User: The target is FliS, a flagellar protein from Dongia, possibly just one domain of it, and the binder is a 75-residue miniprotein.

Target sequence: MKHNSGAASRAYRSAHAGSNILDVVISIYEAVIVDLLKARDARSAGCLDQELVCLQRASQRLLGLRGALDSRIEAPLIGSLARFYLTASFQILAIARRKEPLKAAERLIGQMRSMRDAWRDVAGRISAQMQGSTFDSGVVTAVPKDLNVLL

Starting binder sequence: DDEESKEILKKFADALEKGDDEEAVKIVEDVDAENSWAYQIIQAVFFIYGDSSSSKNKKEKKELRKIFVNVLRSI

Computed backbone of the complex, before any changes:
Amino acid sequence: MKHNSGAASRAYRSAHAGSNILDVVISIYEAVIVDLLKARDARSAGCLDQELVCLQRASQRLLGLRGALDSRIEAPLIGSLARFYLTASFQILAIARRKEPLKAAERLIGQMRSMRDAWRDVAGRISAQMQGSTFDSGVVTAVPKDLNVLL
Amino acid sequence: DDEESKEILKKFADALEKGDDEEAVKIVEDVDAENSWAYQIIQAVFFIYGDSSSSKNKKEKKELRKIFVNVLRSI
Repeated sequence: MKHNSGAASRAYRSAHAGSNILDVVISIYEAVIVDLLKARDARSAGCLDQELVCLQRASQRLLGLRGALDSRIEAPLIGSLARFYLTASFQILAIARRKEPLKAAERLIGQMRSMRDAWRDVAGRISAQMQGSTFDSGVVTAVPKDLNVLL
Repeated sequence: DDEESKEILKKFADALEKGDDEEAVKIVEDVDAENSWAYQIIQAVFFIYGDSSSSKNKKEKKELRKIFVNVLRSI
């Protein structure tokens, strides 16, 4: 009861503030991974139209992350971080045209898992720092609406 | 690969601590984005840091910078 009441209160505040941005980004990476796995499986089964649908959806999620990044960029990091998402979205769309599409899919799945894991590590470290600080974590938990539509 | 990534993260943390945004941008621009987990960690910091970069967030930006420096150095 007591632990559940405290957890419910924290979860409510996070959800009310538009969810934790770190959790949303991690979930978007997970959705990309799922789409790539589905595309790989569709290709293995000879369902090339389903492969394309899955690849397009995965690419759209990464383009959405790029768009959200662009709307938040001030001068110091203009363009350079957005380039990764654009490049990855093109690589995903190109999977079907590679000499070995299943290998290309596996490489990109591995890359996305590495990215998701890095984000989880950073999120955990940030959370630990904020628990030991009087700093208001509202900024970290604010989620732009354009990120929520990518889930 | 990990050693190169950790060196990049150290340089990035140092630039953030000094408030040297121009150097921080240069470091990011020099990073090989393919398969580099240093780049992904920098992206995570940027998503949070960029969100705090508005003029109304100047005090929070300074506090968040300290947190990021500690996180980057702990990796």

What is the site like?

Advisor: It is mostly helical, with some adjoining loops, and mixes hydrophobic and polar side chains. All structures and outcomes here are computational predictions, presumably reasonable guesses but not measured results. The starting binder is the first baseline, and the model cannot place it reliably on FliS.

User: What do the binder substitutions Glu29 to Asp, Phe46 to Tyr and Ser74 to Glu do together?

Advisor: The design ranks worse. Its placement is as uncertain as the baseline's, so no contacts explain why.

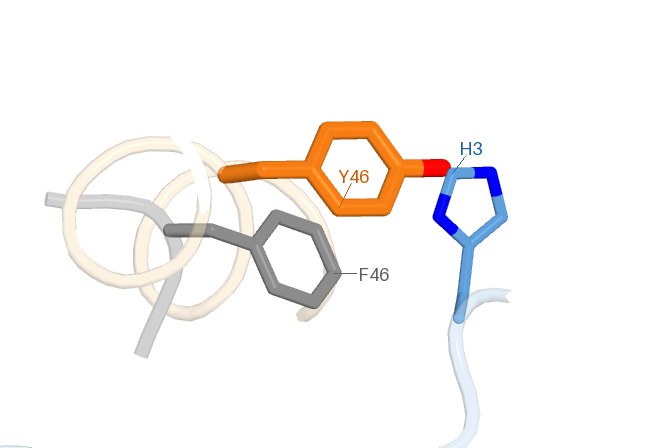
Phe46 to Tyr near target His3, in superimposed models, with the old side chain gray, the new one orange and target residues blue throughout. Throughout, dashed lines are the polar contacts of just the one model drawn; only those that persist from model to model count as bonds in the text.

User: What about Gln43 to Leu, Phe47 to Leu and Leu64 to Ala?

Advisor: These are expected to hurt. Changing these side chains in the third and fourth helices still yields no dependable interface to interpret.

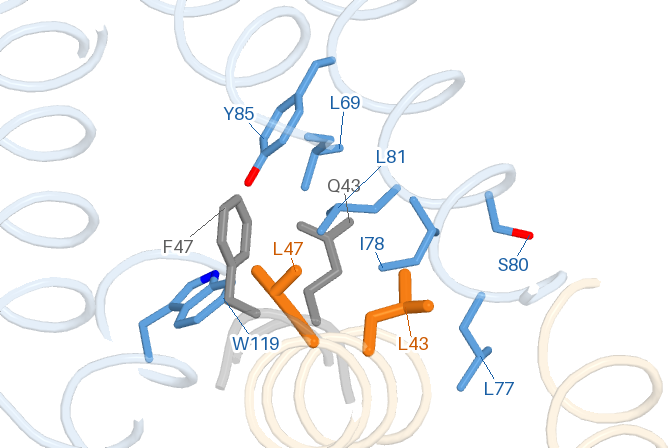
Phe47 to Leu and Gln43 to Leu, with target residues including Leu69, Leu81, Tyr85 and Trp119.

User: And Ile48 to Arg?

Advisor: It is predicted to be deleterious. A charge replaces a hydrophobic group in the third helix, but the binder's position stays unresolved, so the cause is unclear.

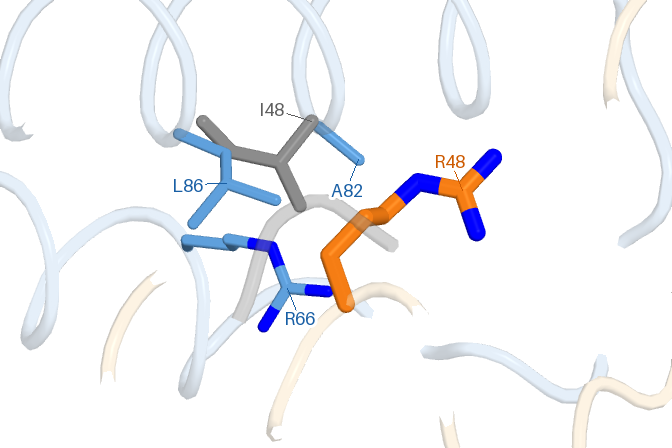
Ile48 to Arg, superimposed, with target Arg66, Ala82 and Leu86.

User: How do Ala33 to Val, Phe46 to Asn and Ser74 to Glu fare?

Advisor: They rank worse, again without a trustworthy placement to interpret. The starting sequence remains the baseline.

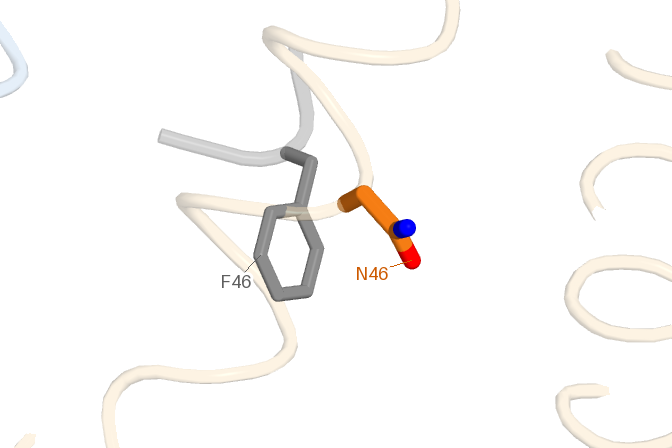
Phe46 to Asn, superimposed, with no target residue near enough to draw.

User: What does Phe68 to Leu do?

Advisor: This design is more likely to bind, by the model, and becomes the baseline. A defined complex emerges, with Leu68 in the fourth helix resting against target Ile126. Leucine keeps the hydrophobic character and may fit where the rigid ring does not.

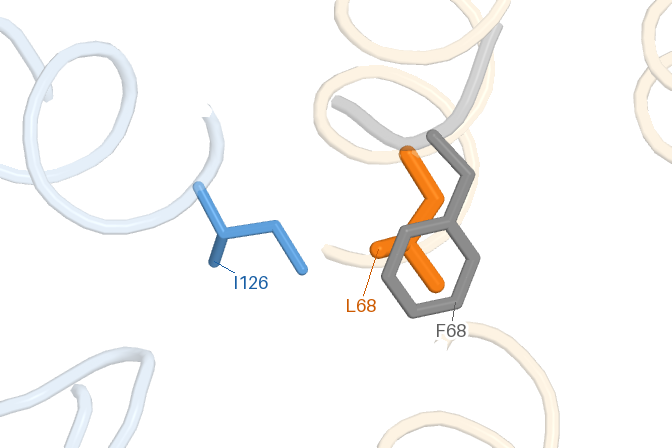
Phe68 to Leu beside target Ile126.

User: And Gly50 to Ser?

Advisor: It ranks far worse. Gly50, in the third helix, grazes target Arg72 and Ile73, and with serine the model loses confidence in the complex. There may be little room for a side chain here.

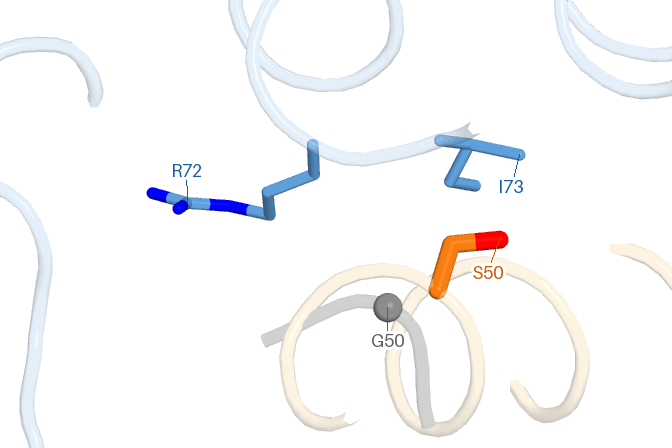
Gly50 to Ser, superimposed, with target Arg72 and Ile73.

User: What about Glu29 to Asp by itself?

Advisor: It is predicted to be very damaging. Glu29, in the second helix, only brushes target Ser80 and Arg83, yet shortening it leaves the placement uncertain. Such light contacts hardly explain the size of the effect.

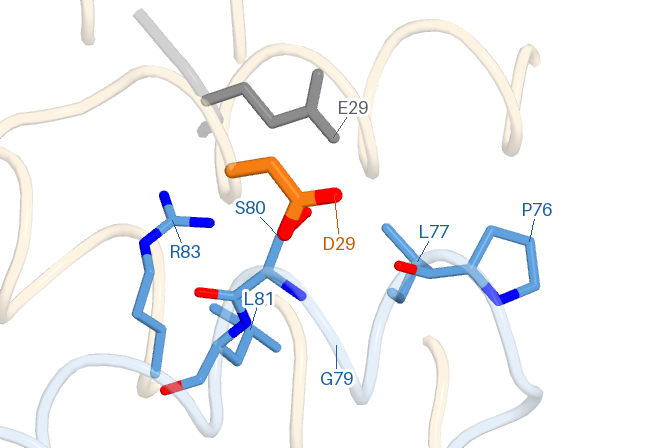
Glu29 to Asp, superimposed, with target residues including Ser80 and Arg83.

User: How about Val25 to Ser, Glu63 to Pro and Asn70 to Arg?

Advisor: Together they are expected to hurt badly. In the baseline, binder Val25 lies against target Pro76 and Leu77, Glu63 against target Phe135, and Asn70 just reaches target Gln129. No reliable complex remains. Serine gives up hydrophobic surface and proline can disrupt a helix, but the effects cannot be separated.

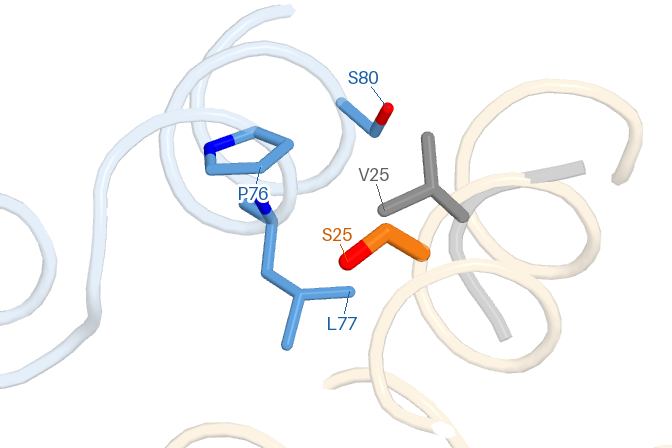
Val25 to Ser, superimposed, with target Pro76, Leu77 and Ser80.

User: And Ala33 to Asn?

Advisor: That design is far less likely to bind, by the model. Ala33 sits in a loop, lightly touching target Phe84, and asparagine unsettles the whole placement. A larger polar group may suit that aromatic neighbor poorly.

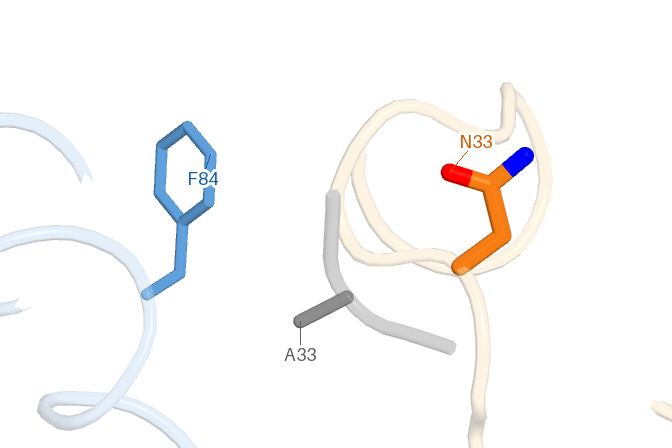
Ala33 to Asn, superimposed, with target Phe84.

User: What if Glu29 to Asp comes with Ile75 to Leu?

Advisor: The pair is predicted to be neutral, and the baseline stays. Asp29 hydrogen-bonds to target Ser80, while Leu75, at the binder's end, leans on target Arg125 as isoleucine does. Why Asp29 is tolerated here but not alone is not evident from the contacts.

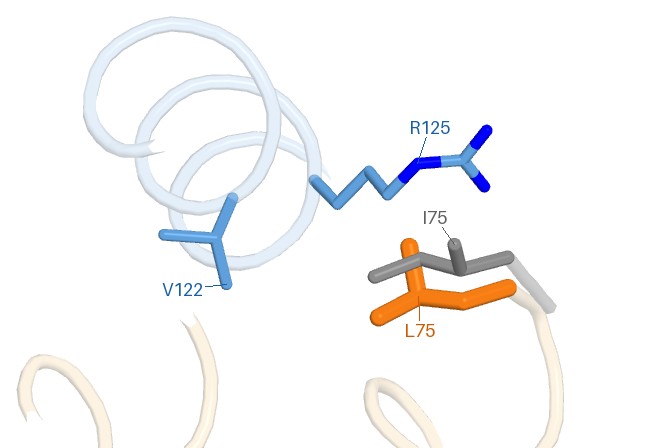
Ile75 to Leu with target Val122 and Arg125.

User: What does Phe46 to Tyr do alone?

Advisor: It ranks far worse. Phe46, in the third helix, nestles against target Leu77 and Leu81, whereas tyrosine leaves no dependable placement. Its hydroxyl probably adds unwelcome bulk and polarity beside those leucines.

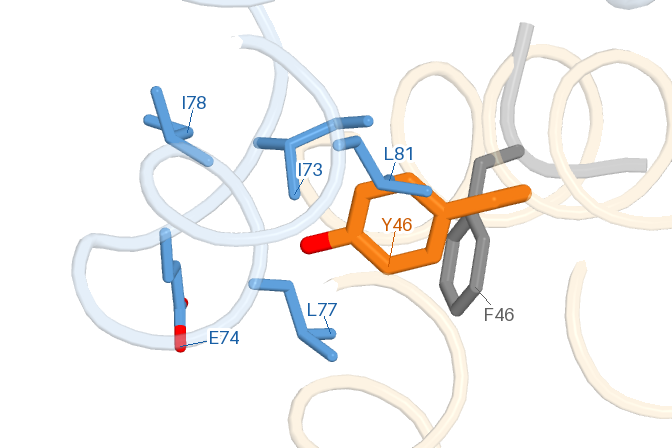
Phe46 to Tyr, superimposed, with target residues including Leu77 and Leu81.

User: And Glu29 to Leu with Asn70 to Tyr?

Advisor: They are predicted to be strongly deleterious. The original polar residues skim target Ser80, Arg83 and Gln129, and with the replacements the complex becomes uncertain. These polar edges may not welcome greasier groups, though either substitution could be responsible.

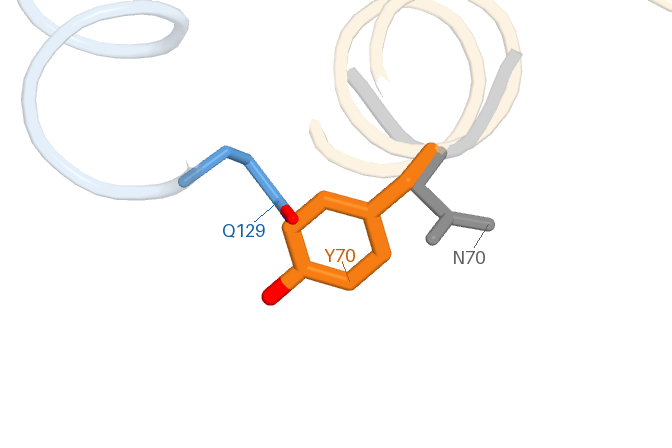
Asn70 to Tyr, superimposed, with target Gln129.

User: What about Asp21 to Lys, Ile41 to Val and Ile67 to Val?

Advisor: This design ranks far worse. Asp21 has no consistent partner, but Ile41 meets target Val122, and Ile67 meets target Gln129 and Phe135. The model can no longer position the binder firmly. Trimming both isoleucines may loosen the packing, though the charge reversal could also matter.

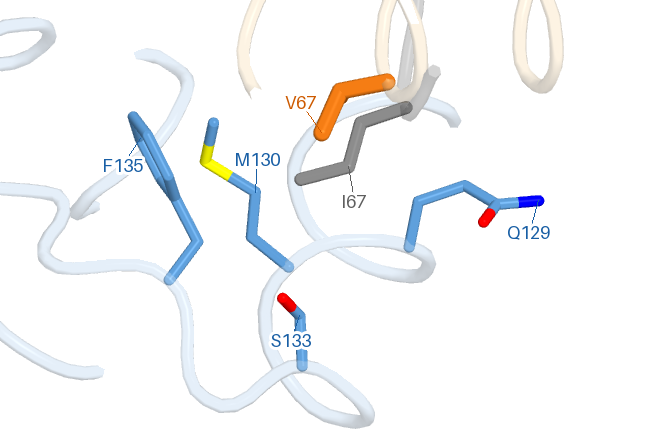
Ile67 to Val, superimposed, with target Gln129, Met130, Ser133 and Phe135.

User: How do Asp51 to Gly and Ile75 to Tyr fare?

Advisor: They are predicted to be highly advantageous, and both enter the baseline. Position 51, in the third helix, trades a salt bridge with target Arg72 for a faint contact with target Ile73. Where Ile75 simply rests on target Arg125, Tyr75 lies against both Arg125 and Asp121 and hydrogen-bonds to each. The binder also shifts, bringing its Phe47 against target Leu65, Leu81 and Tyr85. Tyrosine's ring and hydroxyl plausibly suit the charged pair, but glycine may contribute by permitting the shift.

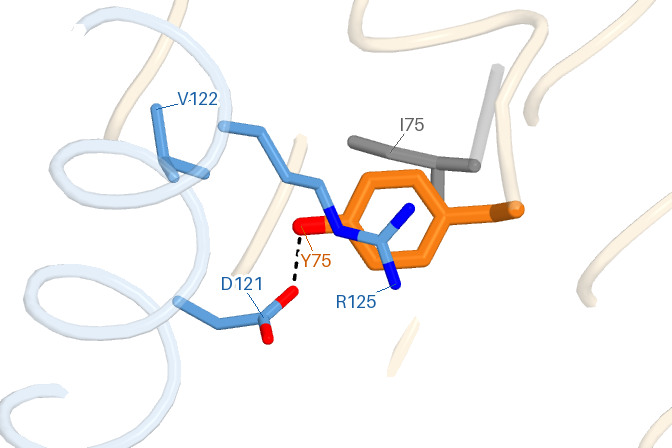
Ile75 to Tyr with target Asp121, Val122 and Arg125.

User: And Ala44 to Asn?

Advisor: It is expected to hurt. Ala44, in the third helix, sits against target Trp119 and Val122. Asparagine keeps only the tryptophan contact, and binder Tyr49 loses target Leu77. This hydrophobic spot seems to prefer something small and nonpolar.

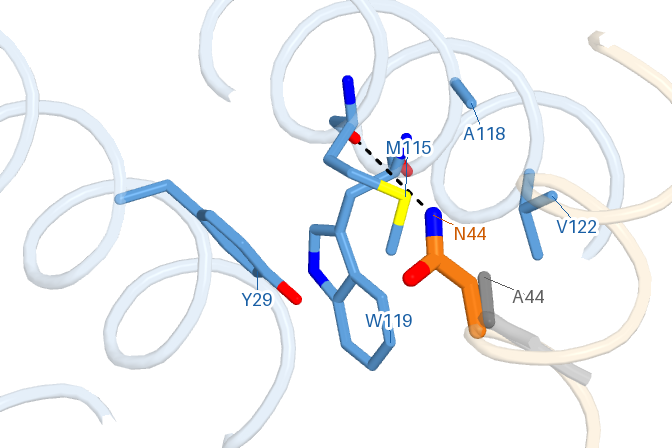
Ala44 to Asn with target residues including Trp119 and Val122.

User: What about Val31 to Ile, Phe46 to Ala and Lys61 to Leu?

Advisor: The design ranks better and becomes the baseline. Positions 31 and 61 make no lasting target contact before or after, and Ala46 retains the ring's contact with target Leu77. Binder Phe12, Gln43 and Val45 gain target Leu77, Phe84 and Val122 respectively, while binder Asp21 and Tyr49 lose Leu77. A smaller residue 46 may let the helices settle differently, but no substitution can be credited alone.

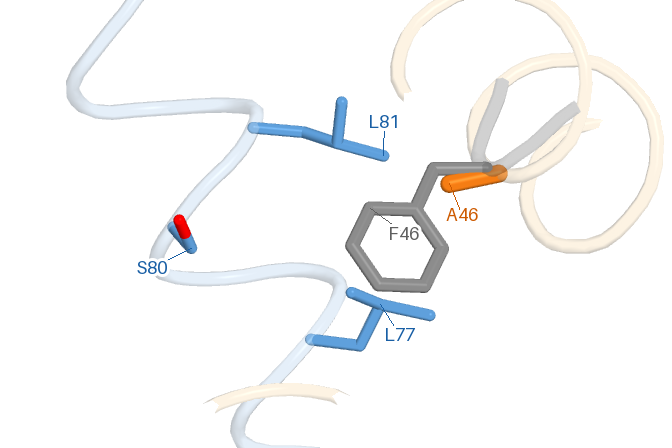
Phe46 to Ala with target Leu77, Ser80 and Leu81.

User: And Ala44 to Met with Ser55 to Thr?

Advisor: The pair is predicted to be very damaging. Met44 extends beyond target Trp119 to Met115, Ala118 and Val122, loop residue Thr55 newly brushes target Ala142, and binder Val28 gains target Leu77. However, binder Gln40, Ile41 and Gln43 lose target Ser114, Ala118 and Met115 respectively. Methionine may wedge its neighbors away, so one residue's extra contacts can cost others theirs, though Thr55 may share the blame.

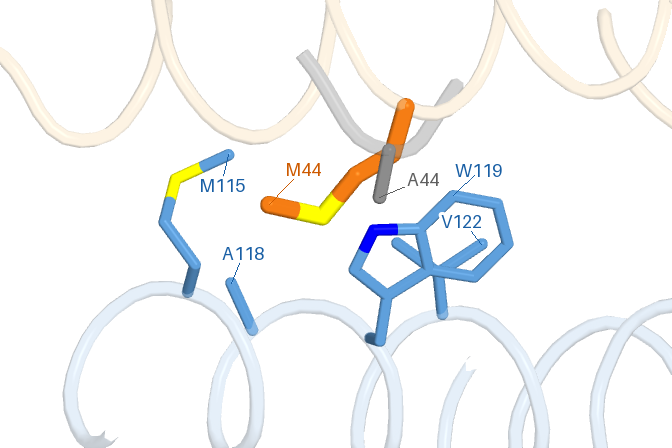
Ala44 to Met with target Met115, Ala118, Trp119 and Val122.

User: What do Gln43 to Gly and Tyr75 to Ala do?

Advisor: They make binding far less likely, by the model. Gln43 lies against target Leu81, Phe84 and Met115, whereas glycine only grazes Leu81 and Trp119. Ala75 gives up the hydrogen bonds and hardly reaches target Arg125. The binder shifts, and its Gln40, Val45 and Phe47 lose target Ser114, Val122 and Leu65. New hydrogen bonds, from binder Tyr39 to the backbone of target Ser80 and from binder Gln40 to target Tyr29, apparently cannot compensate.

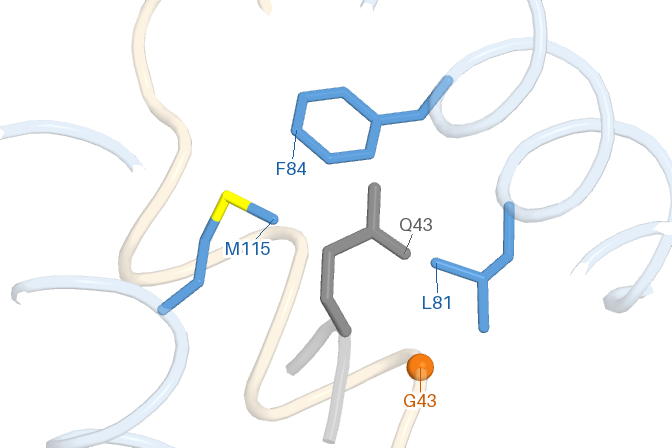
Gln43 to Gly with target Leu81, Phe84 and Met115.

User: How about Gln40 to Asn, Leu64 to Tyr and Tyr75 to Leu?

Advisor: That design ranks worse. The shorter Asn40 keeps target Met115 but loses Ser114, position 64 moves from target Val139 to Val140, and binder Glu60 gains target Phe135. Leu75 still touches target Arg125 but loses Asp121 and the hydrogen bonds, a plausible though unisolated cause.

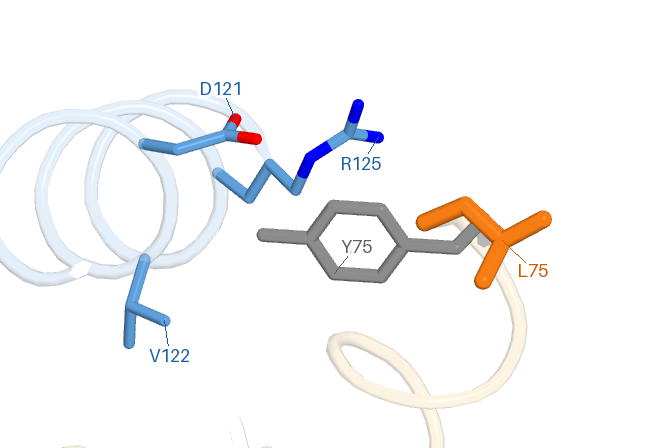
Tyr75 to Leu with target Asp121, Val122 and Arg125.

User: Which design comes out best overall?

Advisor: The one carrying Val31 to Ile, Phe46 to Ala, Asp51 to Gly, Lys61 to Leu, Phe68 to Leu and Ile75 to Tyr. It ranks far better than the start, and its interface is predicted with confidence.

Its sequence: DDEESKEILKKFADALEKGDDEEAVKIVEDIDAENSWAYQIIQAVAFIYGGSSSSKNKKELKELRKILVNVLRSY

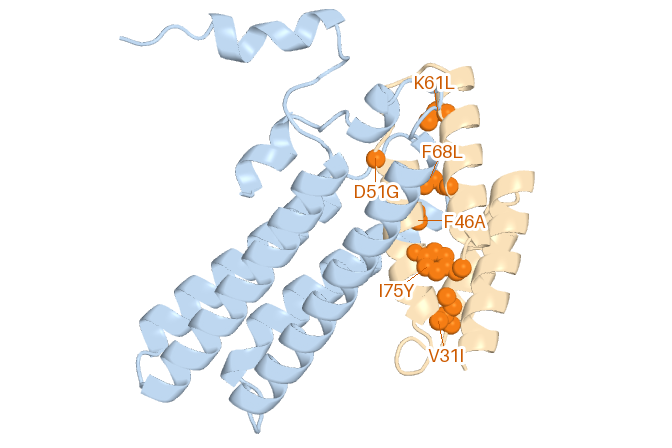
The final complex, with the target pale blue, the binder pale orange and the substituted side chains as orange spheres.

User: So what does this target want from a binder?

Advisor: The predictions favor a closely fitted, largely hydrophobic interface carried by the binder's third and fourth helices. In the third, Phe47 reaches target Val25, Leu65, Leu69, Tyr85 and Trp119, with Ile48 against target Leu22 and Trp119. Ile41 and Val45 cover target Val122, and the long side chains of Gln40 and Gln43 lie against target Met115. Small residues suit 44 and 50, and alanine works at 46, joining binder Phe12 and Val25 around target Leu77.

In the fourth helix, the model favors aliphatic residues at 67, 68 and 71 around target Ile126, with leucine preferred over phenylalanine at 68. Polar groups finish the edge: binder Asn70 hydrogen-bonds to target Gln129, Ser74 to target Arg125, and Tyr75 to target Asp121 and Arg125.

The predictions argue against enlarging 44 or 50, asparagine at 33 and tyrosine at 46. They also disfavor stripping back 43 or replacing Tyr75 with an aliphatic residue, although that evidence comes from combined substitutions.